# Editing an antibody against a Thiobacillus nucleotidyltransferase family protein

The target was a nucleotidyltransferase family protein from Thiobacillus sp.: MTPGPIVGILLAAGSGSRFGSDKLLHPLADGTPMGLAAARRLRPACDRVLAVVRPGSAVLAEQLAAAGFELVVSAAALQGMGHSLAAGVRAAPDAAGWLIALADMPFIAPASYGRVAAALREGGSIVVPEYRGRRGHPVGFARQWGEPLSALAGDEGARRIVTAFPGAVVRCDVDDPGIVRDVDRAADLMDRPPGTTPAPYP

The starting antibody Fv, with heavy (HC) and light (LC) chains each numbered sequentially: VH: EVQLVESGGGLVQPGGSLRLSCAASGFTIRNYAIHWVRQAPGKGLEWVASIAAFLNVWYYADSVKGRFTISADTSKNTAYLQMNSLRAEDTAVYYCARFEYNEKNWPIPGASYWGQGTLVTVSS VL: DIQMTQSPSSLSASVGDRVTITCRASQSIYNNLAWYQQKPGKAPKLLIYSASNRASGVPSRFSGSRSGTDFTLTISSLQPEDFATYYCQQSGSFKATFGQGTKVEIK

The two are predicted to dock like this:
């Protein structure tokens, strides 16, 4: 294992336009705001967690800071997920690897984050979790990917790197539907039919 | 069907130059890394260079760094290896290669697509 | 850089023999390892990816395994078409590093 920390990068700069309110502030069934819930589930797998927020997210930033999370405030994150991810990686350039997590995926089990982190610590290069044949989140990147990650721009996150370098990809089978379950609308927090569309890769 | 076809090999004197081409069909090279791998006569495989044009990144083996330049022309769906200051030890069959995705669009972390190779001979 | 040390450099075997080839990585690479078969005058052919998964169309007599940084390719019952040179390759970095190769010859 390359020396250095495994750093969680929580992408929390999204607007949640289809949700009808500030999505990441909306409470889950146990009362925990969505973004904070995702952050807390990520934390045990990582030596350090950075949450990337946009400049206008004062309430979210306060919640995360009060819970002890480091913040990266990035105006560039408004330009898309690629810029948001790049900002996070540039803030932790000495990491041995990064776990890239989405703040609107609050149902990923802590053990699933742990499986991805463990594969990175065992020398995995790009670690992609899978649930019943579907790719999910978080995605892990070893240190050698820092430069390409720091160069990301626009709306396409890490997917282009995974597509360009399939030889580096490690599949990580997990029995956790949470890795393919994002929240786009308030109804997604309640009972809903099987077959909810995951956040796909190519 | 995915295919890679190398061309541009031949006989060249030490110190000379050649440009190899890797013409791709059945996929868009913009979205994939393309790798050059060479094999000297009677020897093993040696990675030479890689390009991921979408990411604007290039990597070279130490043995060719400063002498070889990898590039891509996405409008022609072709990768190139410009070889300058050629030496006798550069004599090899040069392959280009790409990794594959399976039928469920999962990456296969092994190079499934190889060209036929093009021979470069560096000799006085 | 990650070095791949492959052994043996050659071996002689008869049809029906069990053949084992090993490859050691200089550092932890998890399962980012592939095995290739190459016959004279041909491009390499992918046999095994992710240390243990057979590529499409590869016969079940070929298998791969991992123990830490040690990787093994096994041919359970050698066939006439299996006389070839075999290479391991670490696939987890931009610099795709190959082992030196193992030539499997007819006894």
């Amino acid at each position: 294992m390359t020396p250095g920390p495994i750093v969680g990068i929580l992408l929390a700069a999204g607007s949640g336009s289809r949700f009808g309110s500030d999505k990441l502030l909306h409470p889950l069934a146990d009362g925990t705001p969505m973004g904070l819930a995702a952050a807390r589930r990520l934390r045990p797998a990582c030596d350090r967690v950075l949450a990337v927020v946009r400049p206008g997210s004062a309430v979210l930033a306060e919640q995360l800071a009060a819970a002890g999370f480091e913040l990266v405030v990035s105006a560039a994150a408004l330009q898309g997920m690629g810029h948001s991810l790049a900002a996070g990686v540039r803030a932790a350039p000495d990491a041995a690897g990064w776990l890239i997590a989405l703040a609107d995926m609050p149902f990923i089990a802590p053990a699933s984050y742990g499986r991805v982190a463990a594969a990175l610590r065992e020398g995995g290069s790009i670690v992609v979790p899978e649930y019943r044949g579907r790719r999910g989140h978080p995605v892990g990147f070893a240190r050698q990917w820092g430069e390409p990650l720091s160069a990301l721009a626009g709306d396409e996150g890490a997917r282009r790197i995974v597509t360009a370098f399939p030889g580096a990809v490690v599949r990580c089978d997990v029995d956790d539907p949470g890795i393919v379950r994002d929240v786009d609308r308030a109804a997604d927090l309640m009972d809903r039919p099987p077959g909810t569309t995951p956040a796909p890769y190519p | 069907e995915v295919q890679l076809v190398e061309s541009g090999g031949g006989l060249v004197q030490p110190g000379g130059s050649l440009r190899l081409s890797c013409a791709a069909s059945g996929f868009t090279i913009r979205n994939y890394a393309i790798h050059w791998v060479r094999q000297a006569p009677g020897k093993g495989l040696e990675w030479v260079a890689s390009i991921a044009a979408f990411l604007n990144v290039w990597y070279y083996a130490d043995s060719v760094k400063g002498r070889f330049t990898i590039s891509a022309d996405t409008s022609k769906n072709t990768a190139y290896l410009q070889m300058n200051s050629l030496r006798a030890e550069d004599t090899a069959v040069y392959y280009c290669a790409r990794f594959e995705y399976n039928e469920k669009n999962w990456p296969i972390p092994g190079a499934s697509y190889w060209g036929q190779g093009t021979l470069v001979t560096v000799s006085s | 850089d990650i070095q791949m040390t492959q052994s043996p450099s050659s071996l002689s075997a008869s049809v029906g023999d069990r053949v084992t080839i090993t490859c050691r990585a200089s550092q932890s690479i998890y399962n980012n390892l592939a095995w290739y078969q190459q016959k004279p005058g041909k491009a390499p052919k992918l046999l095994i990816y992710s240390a243990s998964n057979r590529a499409s169309g590869v016969p079940s007599r070929f298998s791969g395994s991992r123990s830490g940084t040690d990787f093994t390719l096994t041919i359970s019952s050698l066939q006439p078409e299996d006389f070839a040179t075999y290479y391991c390759q670490q696939s987890g970095s931009f610099k795709a590093t190959f082992g030196q190769g193992t030539k499997v010859e007819i006894k």

All structures and binding effects here were computed from modelled interfaces rather than measured.

1. With HC L55Y and P109N plus LC I29L and G92I, predicted affinity went down. Neither this design nor the start settled into a reliable pose, so contacts could not explain the drop. The start remained the running best.

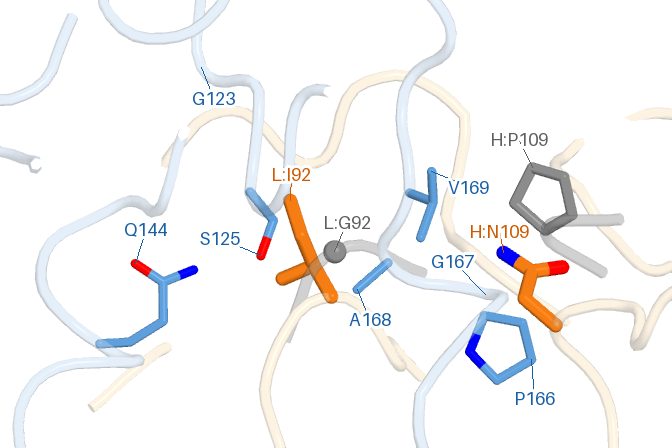
LC G92I and HC P109N with target S125, Q144 and P166–V169 (old side chains gray, new orange, target blue). Only one of the repeated predictions is pictured each time, with dashes for its possible hydrogen bonds; the text follows the consensus of the predictions, so the two can differ.

2. For HC Y101F with LC F94P, the prediction was far better. A defined pose appeared, with HC F101 against the target's P166 and G167, and LC P94 against its W145 and F165. Proline's compact ring plausibly suited those aromatics, although neither edit was tested alone. This became the running best.

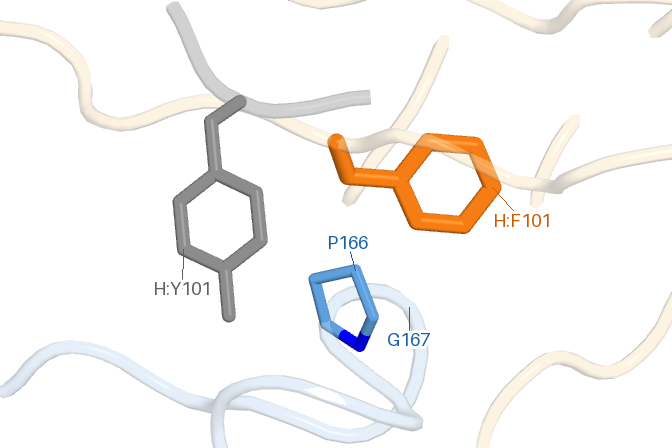
HC Y101F with target P166 and G167, the old binder overlaid on the new pose.

3. The predicted effect of HC N102Q and K104R plus LC I29L and N53D was roughly neutral. HC R104 kept the lysine's contact with target R171 and added salt bridges to E130 and D173, without evident benefit. The other edited residues met the target lightly or not at all. Nothing was carried forward.

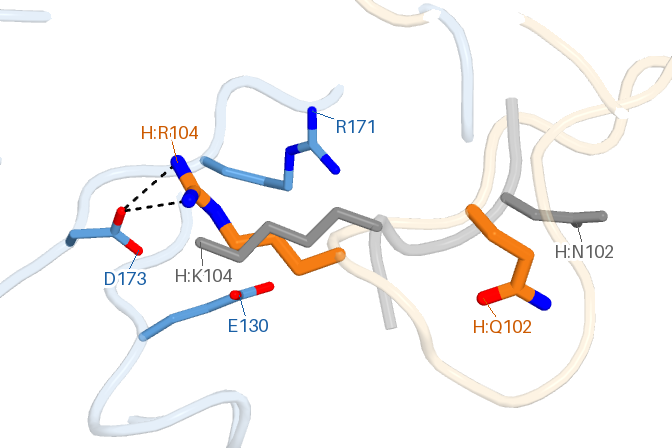
HC K104R and N102Q with target E130, R171 and D173.

4. After HC E100T and F101N, predicted binding remained comparable. HC position 100 still grazed target P166, while the smaller N101 only brushed P166 and G167. HC E103 lost its salt bridge to target R135, and HC N31 gained a hydrogen bond to R160. The running best stayed, though its phenylalanine appeared dispensable.

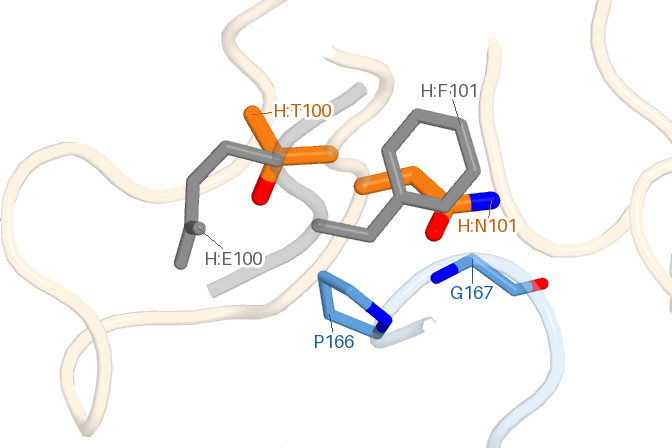
HC F101N and E100T with target P166 and G167.

5. In this binder, HC L55V with LC Y30N reduced predicted binding. The shorter valine lost target I161, while LC N30 kept the tyrosine's contacts and added a hydrogen bond to the A119 backbone. Elsewhere, HC A33 lost its backbone bond to target A164 and its packing on F165, possibly outweighing the gains. Both edits were dropped.

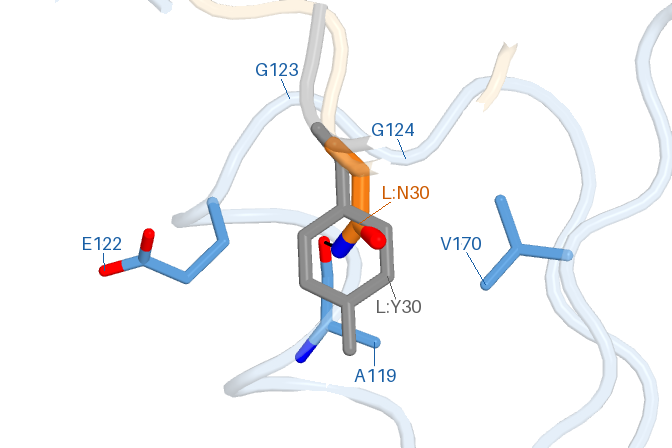
LC Y30N with target A119, E122–G124 and V170.

6. In the variant with HC N31L and F54I plus LC S28N and S91L, the predicted interaction was about preserved. HC I54 still rested on target R160, and LC N28 kept its hydrogen bond to E122 while adding packing. LC L91 lost serine's bonds to G167 and A168, but LC N32 picked up G167, perhaps compensating. The running best was unchanged.

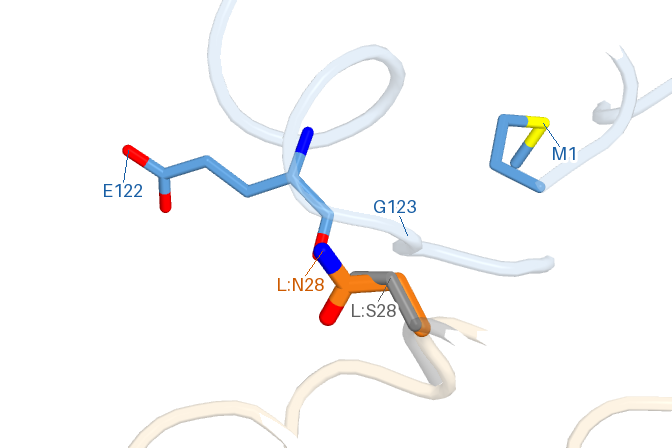
LC S28N with target E122 and G123.

7. With HC I34M, F101H and K104S plus LC G92S, predicted affinity went up. HC H101 packed on target G167 but no longer on P166, whose backbone gained a hydrogen bond from HC N102. HC L55 traded target I161 for P148 and L152. LC S92 retained glycine's backbone bonds to S125 and Q144, while HC M34 and S104 made no steady contact. The gain may have come from neighbors resettling, and all four edits entered the running best.

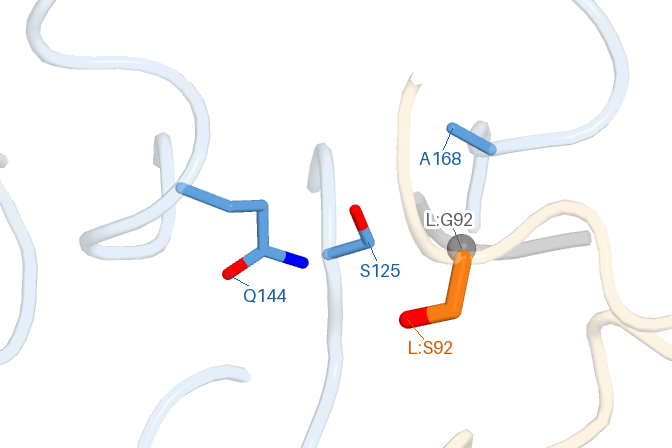
LC G92S with target S125, Q144 and A168.

8. For HC V57D and S104A plus LC S91L and P94L, the prediction was far worse, and no reliable pose remained. LC S91L had been tolerated in design 6, which cast suspicion elsewhere. Leucine may have fitted target W145 and F165 poorly, or the new aspartate may have been repelled by E147, which valine had grazed. All were discarded.

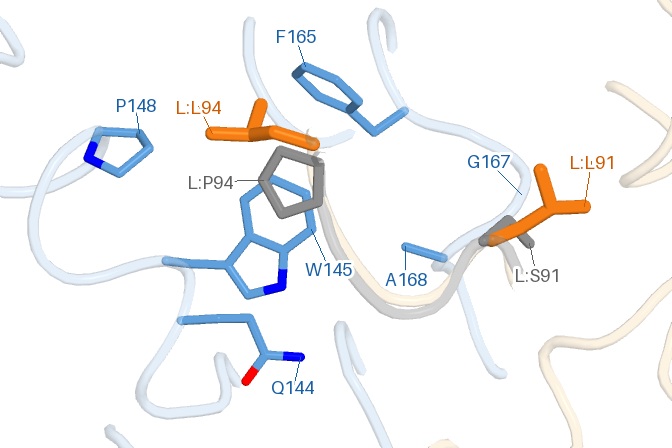
LC P94L and S91L with target W145, F165, G167 and A168.

9. The predicted effect of HC V57Y and H101N plus LC I29T and S92T was detrimental. HC Y57 packed more fully on target E147, P148 and A151, and the LC threonines kept the earlier contacts. However, HC N101 left G167, HC N102 let go of P166, and HC E103 lost its salt bridge to R171. Loosening of this CDR-H3 loop was a plausible cause, and the running best stood.

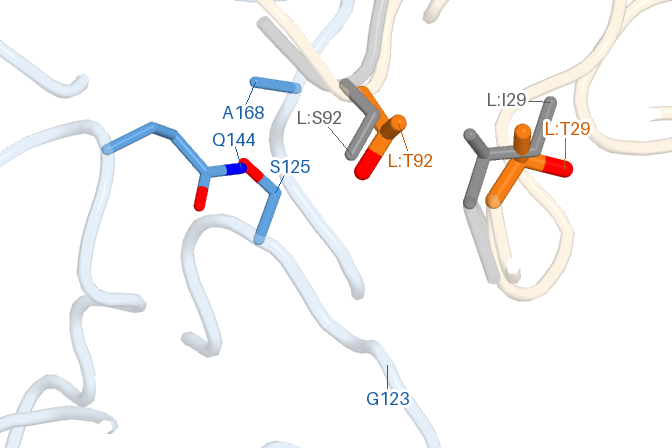
LC S92T and I29T with target G123, S125 and Q144.

10. After HC Y32W, A33M and H101Y plus LC P94W, predicted binding deteriorated sharply, leaving no dependable pose. The original residues had packed on target T163, F165, G167 and W145. Every replacement was larger, so crowding seemed likely, though no single edit could be blamed. None was kept.

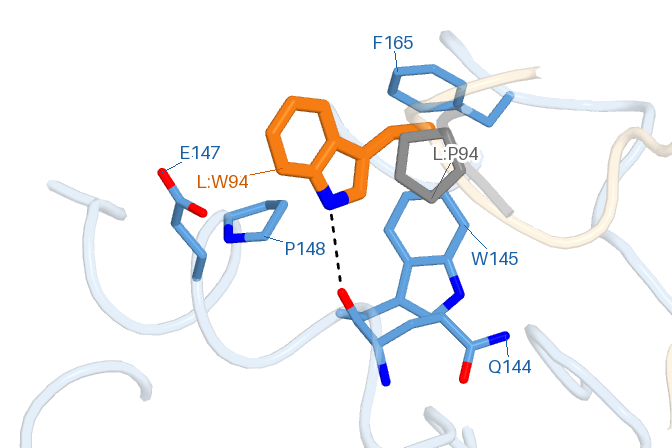
LC P94W with target Q144, W145 and F165.

11. In this binder, HC Y32S with LC N32Y greatly reduced predicted binding. HC S32 lost target T163, and neighboring HC A33 lost its backbone bond to A164. LC Y32 touched more of the target, but swapped asparagine's hydrogen bonds to the G167 and V169 backbone for bonds to S125 and A168. The broader contact apparently could not replace those anchors, and the running best held.

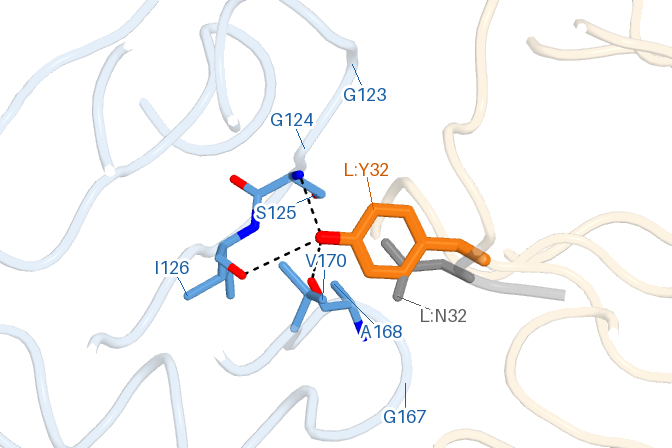
LC N32Y with target G124, S125, G167, A168 and V170.

12. In the variant with HC N31L and LC P94M, the predicted interaction was weakened. HC L31 lost asparagine's faint contacts, while LC M94 kept target W145 and F165 and added Q144. HC N102 again released P166. The longer, flexible methionine may have shifted the fit, although it was not tested alone. Neither edit was retained.

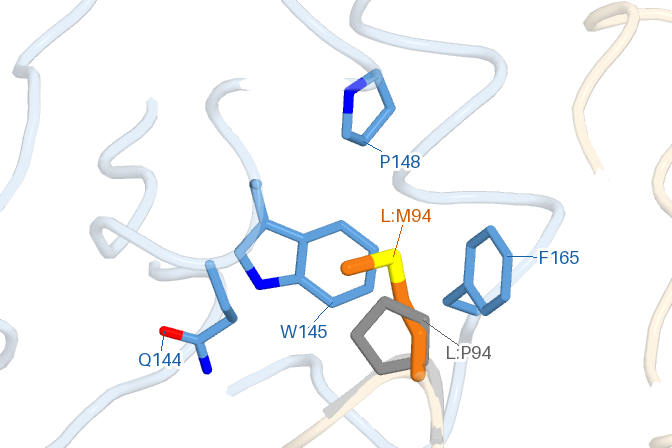
LC P94M with target Q144, W145 and F165.

13. With HC E100R and LC I29D, predicted affinity went down. HC R100 only skimmed target P166, where glutamate had packed, and LC D29 still grazed G123. HC L55 slipped from P148 and L152 toward I161. Placing a charge at LC 29, often an inward-facing position, may also have unsettled its loop. The running best remained.

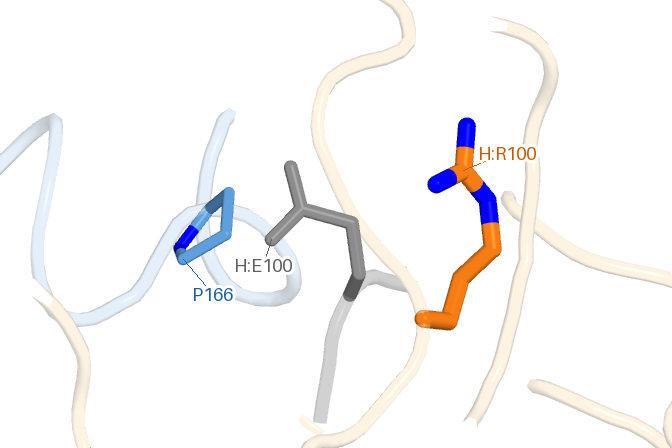
HC E100R with target P166.

14. For HC L55F with LC Y30F, the prediction was essentially no different. HC F55 kept target P148 and L152, exchanging A151 for R160 and I161. LC F30 held all the tyrosine's packing and added A119, suggesting that the hydroxyl was unnecessary. The edits were not adopted.

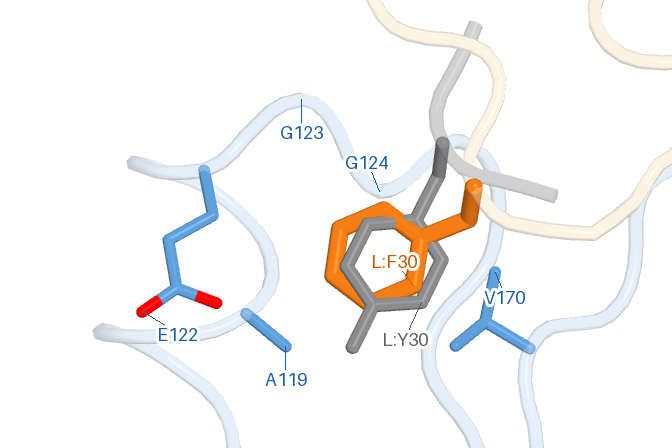
LC Y30F with target A119, E122–G124 and V170.

Design 7 was the best overall, predicted to bind far better than the start. It carried HC I34M, Y101H and K104S with LC G92S and F94P: VH: EVQLVESGGGLVQPGGSLRLSCAASGFTIRNYAMHWVRQAPGKGLEWVASIAAFLNVWYYADSVKGRFTISADTSKNTAYLQMNSLRAEDTAVYYCARFEHNESNWPIPGASYWGQGTLVTVSS VL: DIQMTQSPSSLSASVGDRVTITCRASQSIYNNLAWYQQKPGKAPKLLIYSASNRASGVPSRFSGSRSGTDFTLTISSLQPEDFATYYCQQSSSPKATFGQGTKVEIK

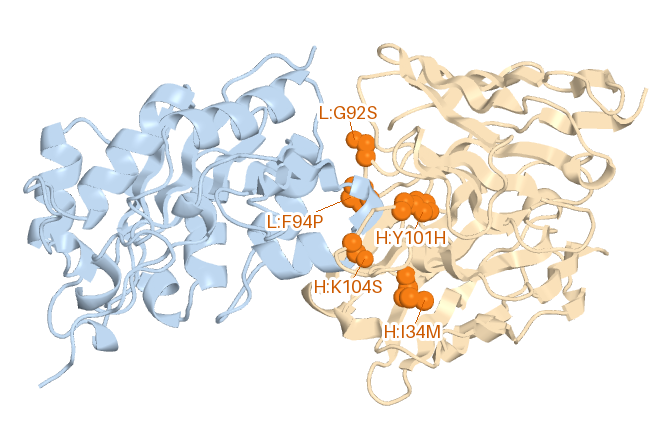
The final complex, with the target pale blue, the binder pale orange and changed side chains as orange spheres.

The predictions favored a binder that gripped the target's T163–V169 stretch, largely through its backbone. That meant small HC A33 at A164 and F165, polar HC N102 at P166, and LC N32 and S91 hydrogen bonding around G167–V169, though S91 was replaceable in one design. HC Y32 covered T163, HC H101 sat on G167, and acidic HC E103 paired with R171.

Around this core, the models favored compact LC P94 against target W145 and F165, a small LC residue 92 beside S125 and Q144, leucine or phenylalanine at HC 55 for P148 and L152, and an aromatic at LC 30 over E122–G124. They argued against added bulk at LC 32 or 94 and HC 33, shrinking HC Y32, and new charges at HC 57 or LC 29, although each was tested only alongside other edits. Extra packing or salt bridges did not by themselves guarantee better predicted binding.